Student: The target is a nucleotidyltransferase family protein from Planctomycetota: MAANSLLELLAHVTQALEDTGAVYAVTGSVASSIHGEPVTSMDVDIVADLSADQGAKLARSVSGRLYADADMLRRAAIEHSMANLIDPASGYKVDISVLKQTPYHAQVLQRRVRIMHPDGKASFWVVSPEDTILMKLAWRKESRSQKQWANALSVARVQKNRLDWAYLRKWAGELGVEQDLDELMREAGV

The starting minibinder is: HDDDIDDEIRELKRKIEQLKKRIEEVKKKGKKGGNSKSARQEIDPLFLQILRVLYRLQQAEEEKN

Tutor: All structures and binding outcomes here are computational estimates, and none has been measured.

Student: In the first trial, does L48->H enhance predicted affinity over the starting design, our initial parent?

Tutor: No, it is greatly diminished. The binder's L48 rests against the target's L6 and S33, while histidine yields no reliable model of the complex. A polar ring probably suits this partly greasy spot poorly.

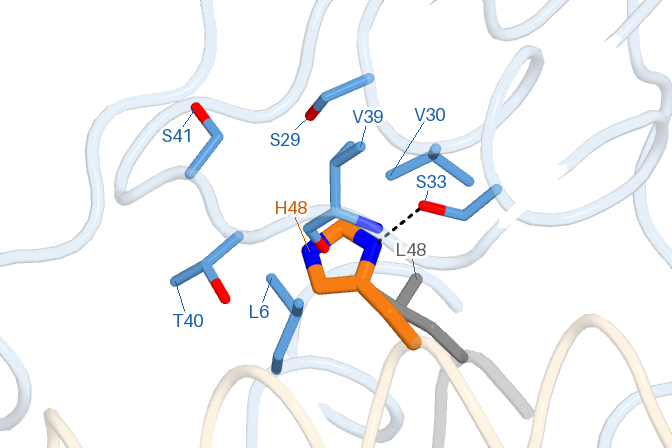
L48->H near target L6 and S33, with the old side chain gray, the new one orange and target residues blue. These views use one predicted model apiece and draw its polar contacts as dashes; the discussion ignores those that don't recur across predictions.

Student: Is Y55->K predicted to bind more strongly?

Tutor: No, far more weakly. Tyrosine lies against target I34, H35, V113 and I115, and with lysine the binder's placement is uncertain. This largely hydrophobic patch seems to favor a broad ring over a charged chain.

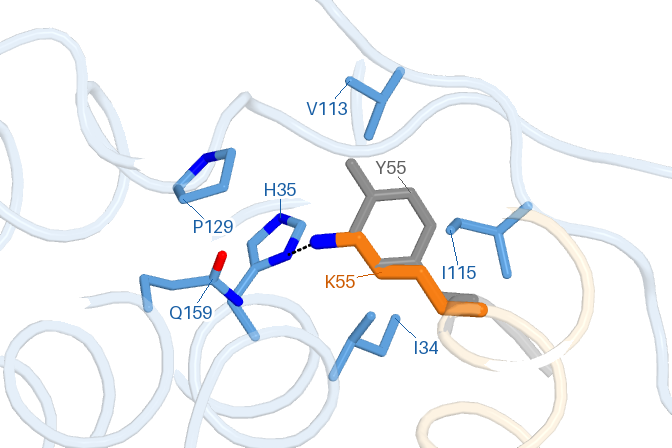
Y55->K with target I34, H35, V113 and I115.

Student: Does L54->K make a better or worse binder?

Tutor: Neither; it is predicted to stay comparable. Lysine keeps leucine's contact with target P118 and adds M116, so leucine appears dispensable here. The parent stays.

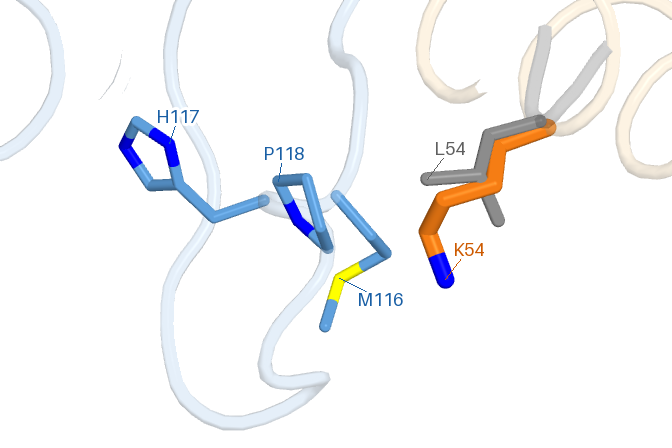
L54->K beside target M116 and P118.

Student: Does L51->A give the target a stronger partner?

Tutor: No, a weaker one is predicted. L51 nestles among target L7, I34, P118 and F124. Alanine gives no dependable binding arrangement, plausibly because it leaves that hydrophobic hollow underfilled.

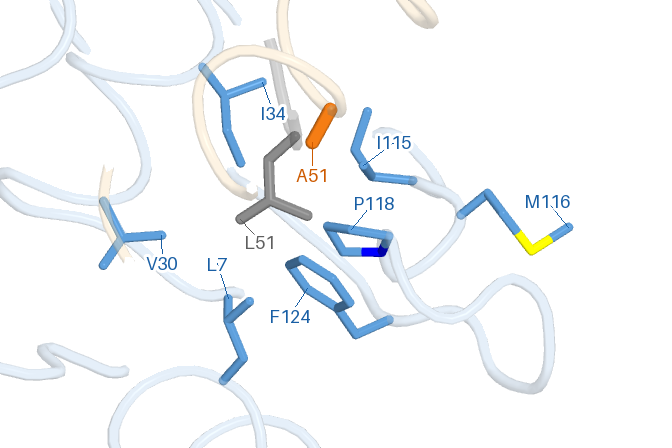
L51->A among target L7, I34, P118 and F124.

Student: Does L51->E enhance the computed affinity?

Tutor: No, it falls sharply, again without a trustworthy complex. Glutamate has more bulk than alanine, but burying its charge among nonpolar side chains is probably costly.

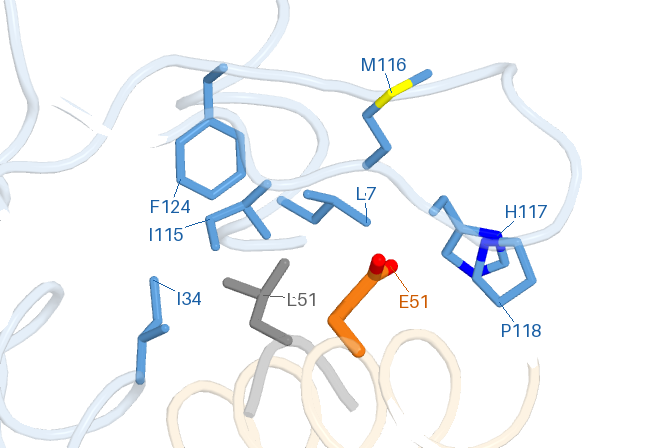
L51->E with target I34, P118 and F124.

Student: Is L54->E expected to bind more strongly?

Tutor: Yes, it appears to. Glutamate gives up leucine's contact with target P118 and only grazes M116. Elsewhere, binder L51 loses P118, but binder K20 reaches it, Y55 meets target P129, and Q59 hydrogen-bonds to target R162. The gain may be indirect, since glutamate's own contacts don't explain it. This becomes the parent.

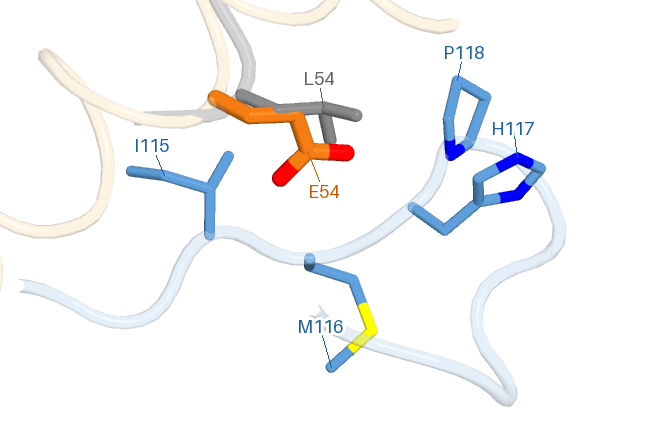
L54->E near target M116 and P118.

Student: Is the binder better or worse with R52->K?

Tutor: Better, by prediction, and the replacement is carried forward. Like arginine, lysine lies against target I34 and P38, hydrogen-bonds to the G36 backbone and forms a salt bridge with E37. Binder L48 gains target T40, but these similar contacts leave lysine's advantage unclear.

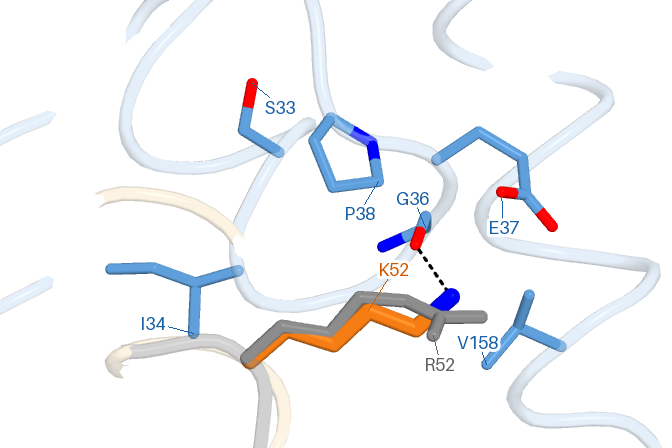
R52->K with target I34, G36, E37 and P38.

Student: Does K52->W offer the target a stronger partner?

Tutor: No, a far weaker one is predicted, with no convincing placement. Tryptophan cannot replace the salt bridge to target E37, and its rigid bulk may fit that loop poorly.

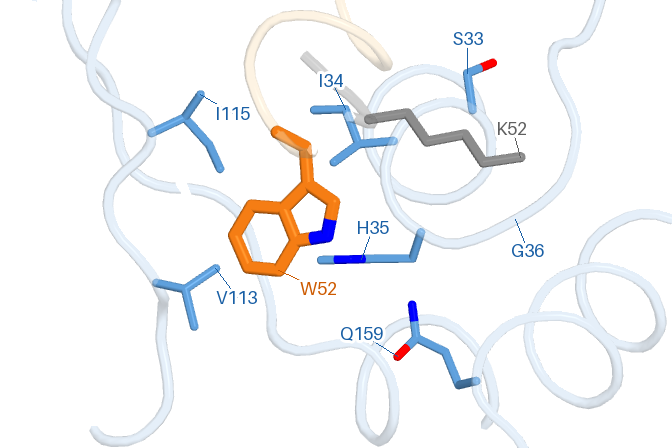
K52->W near target I34, H35 and G36.

Student: Does L48->A show enhanced affinity in the prediction?

Tutor: No, much diminished. The binder shifts, and position 48 trades target L6, S33 and T40 for P38 and M42. Binder R40 finds a salt bridge with target D43, but binder D44 loses its hydrogen bond to the target's L6 backbone. Leucine's bulk seems to keep the helix seated.

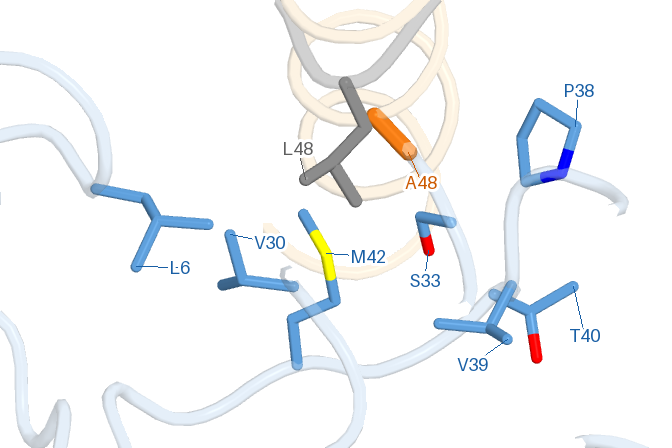
L48->A with target L6, S33, P38, T40 and M42.

Student: Is D44->E predicted to bind more tightly?

Tutor: No, much more weakly. Aspartate hydrogen-bonds to both the target's L6 backbone and Y92. Glutamate keeps the Y92 bond and touches T40, but loses the backbone bond. The charge is unchanged, so the extra length probably spoils the geometry.

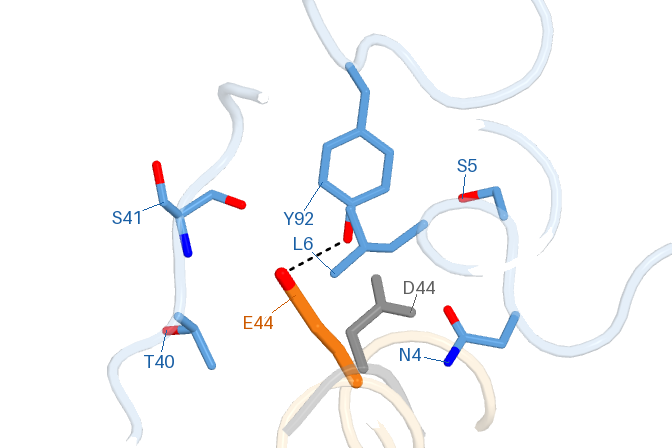
D44->E near target L6, T40 and Y92.

Student: Does L51->R make the binder better or worse?

Tutor: Far worse, by prediction, with no reliable complex. In the parent, leucine touches target I34, P118 and F124. That hydrophobic hollow appears to accept a positive charge no more readily than a negative one.

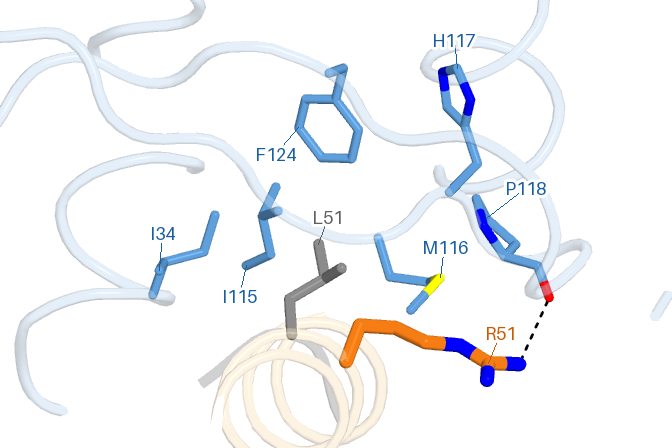
L51->R among target I34, P118 and F124.

Student: Would K52->E give the target a stronger partner?

Tutor: No, the predicted partner is far weaker. Glutamate retains only target I34, losing P38, the G36 hydrogen bond and the E37 salt bridge. It cannot donate that hydrogen bond, and E37 likely repels it.

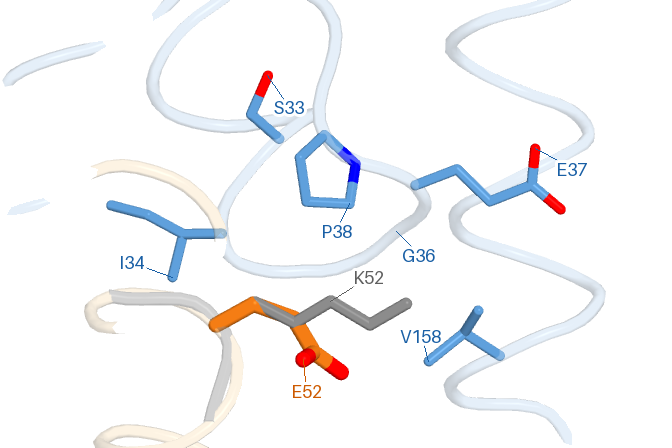
K52->E beside target I34, G36, E37 and P38.

Student: Does L48->Y enhance the modelled affinity?

Tutor: No, it drops steeply, and the binder's position is uncertain. Tyrosine may be too large for leucine's space between target L6, S33 and T40. Together with histidine and alanine, this suggests a need for a medium-sized aliphatic side chain.

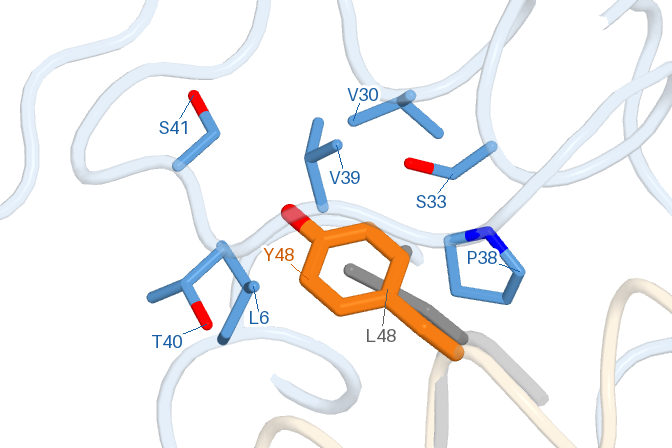
L48->Y among target L6, S33 and T40.

Student: Is stronger binding predicted for D44->G?

Tutor: No, far weaker binding. Glycine merely brushes target L6 and Y92, and both hydrogen bonds disappear, which probably removes an anchor. Glycine also tends to destabilize helices.

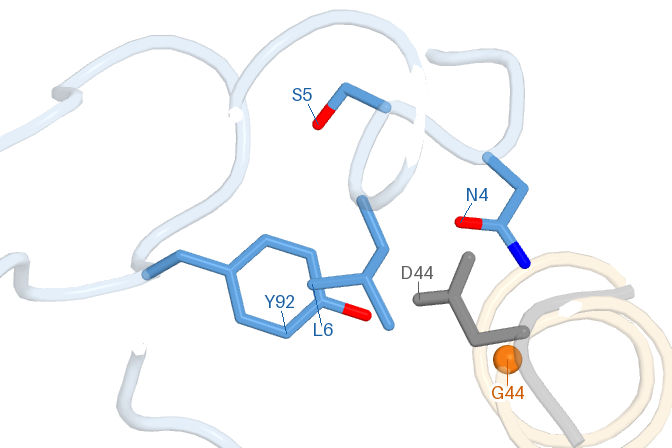
D44->G near target L6 and Y92.

Student: Does F47->A yield a better or worse binder?

Tutor: Neither; the prediction is comparable, so the parent stays. Phenylalanine touches target L6, L7, L10 and P118, whereas alanine keeps only L7. Binder L51 also picks up L7, perhaps compensating. A residue can make extensive contact without being essential.

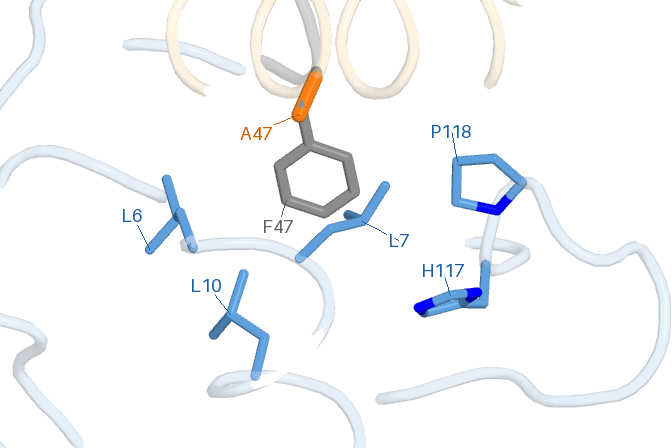
F47->A with target L6, L7, L10 and P118.

Student: Does the target get a stronger partner from D44->N?

Tutor: No, a far weaker one is expected. Asparagine is about aspartate's size and keeps the bond to target Y92, yet loses the one to the L6 backbone. All the replacements here lose that bond, suggesting it needs both a short side chain and a carboxylate.

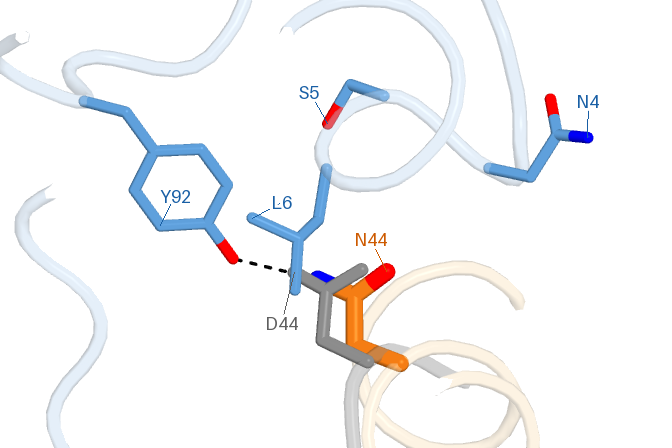
D44->N beside target L6 and Y92.

Student: Does P45->Y enhance predicted affinity over the parent?

Tutor: Yes, it is enhanced, and this becomes the parent. Proline touches target T40; tyrosine keeps that and extends to P38, while binder L48 gains target V30. Aromatic rings often sit well against prolines like P38, and removing the binder's proline may also steady its helix.

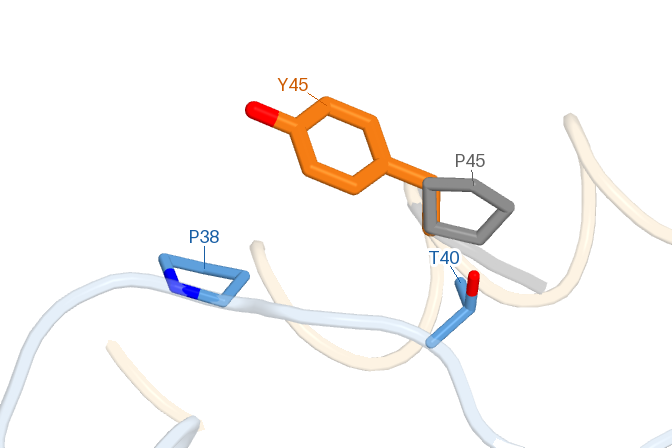
P45->Y with target P38 and T40.

Student: Which design is best overall?

Tutor: The one carrying P45->Y + R52->K + L54->E, predicted to bind far better than the start: HDDDIDDEIRELKRKIEQLKKRIEEVKKKGKKGGNSKSARQEIDYLFLQILKVEYRLQQAEEEKN

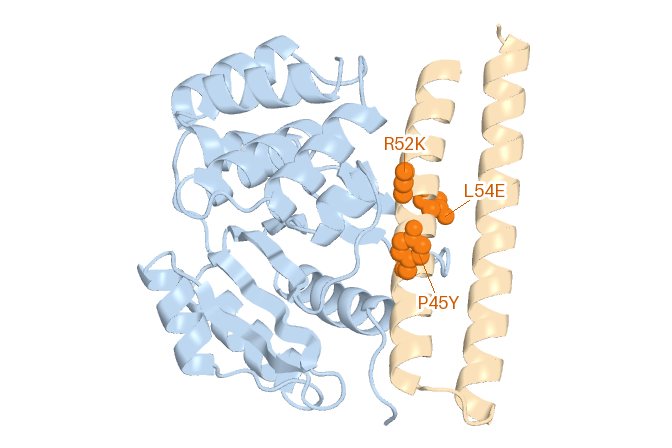
The final complex, with the target pale blue, the binder pale orange and the side chains that differ from the start as orange spheres.

Student: What does this target want from a binder?

Tutor: The predictions favor a hydrophobic face on the binder's second helix, with precise polar anchors. L48 fits against target L6, V30, S33 and T40; L51 fills the hollow at target I34, P118 and F124; and Y55 covers the patch around target V113 and I115. Binder position 44 favors aspartate, bonded to the target's L6 backbone and Y92. Position 52 favors a positive hydrogen-bond donor for target G36 and E37, with lysine ahead of arginine.

Around these, tyrosine is preferred to proline at 45, glutamate does best of those tried at 54, and 47 tolerates alanine. The predictions disfavor rings or alanine at 48, charge or alanine at 51, lysine at 55, tryptophan or an acid at 52, and even conservative replacements of D44.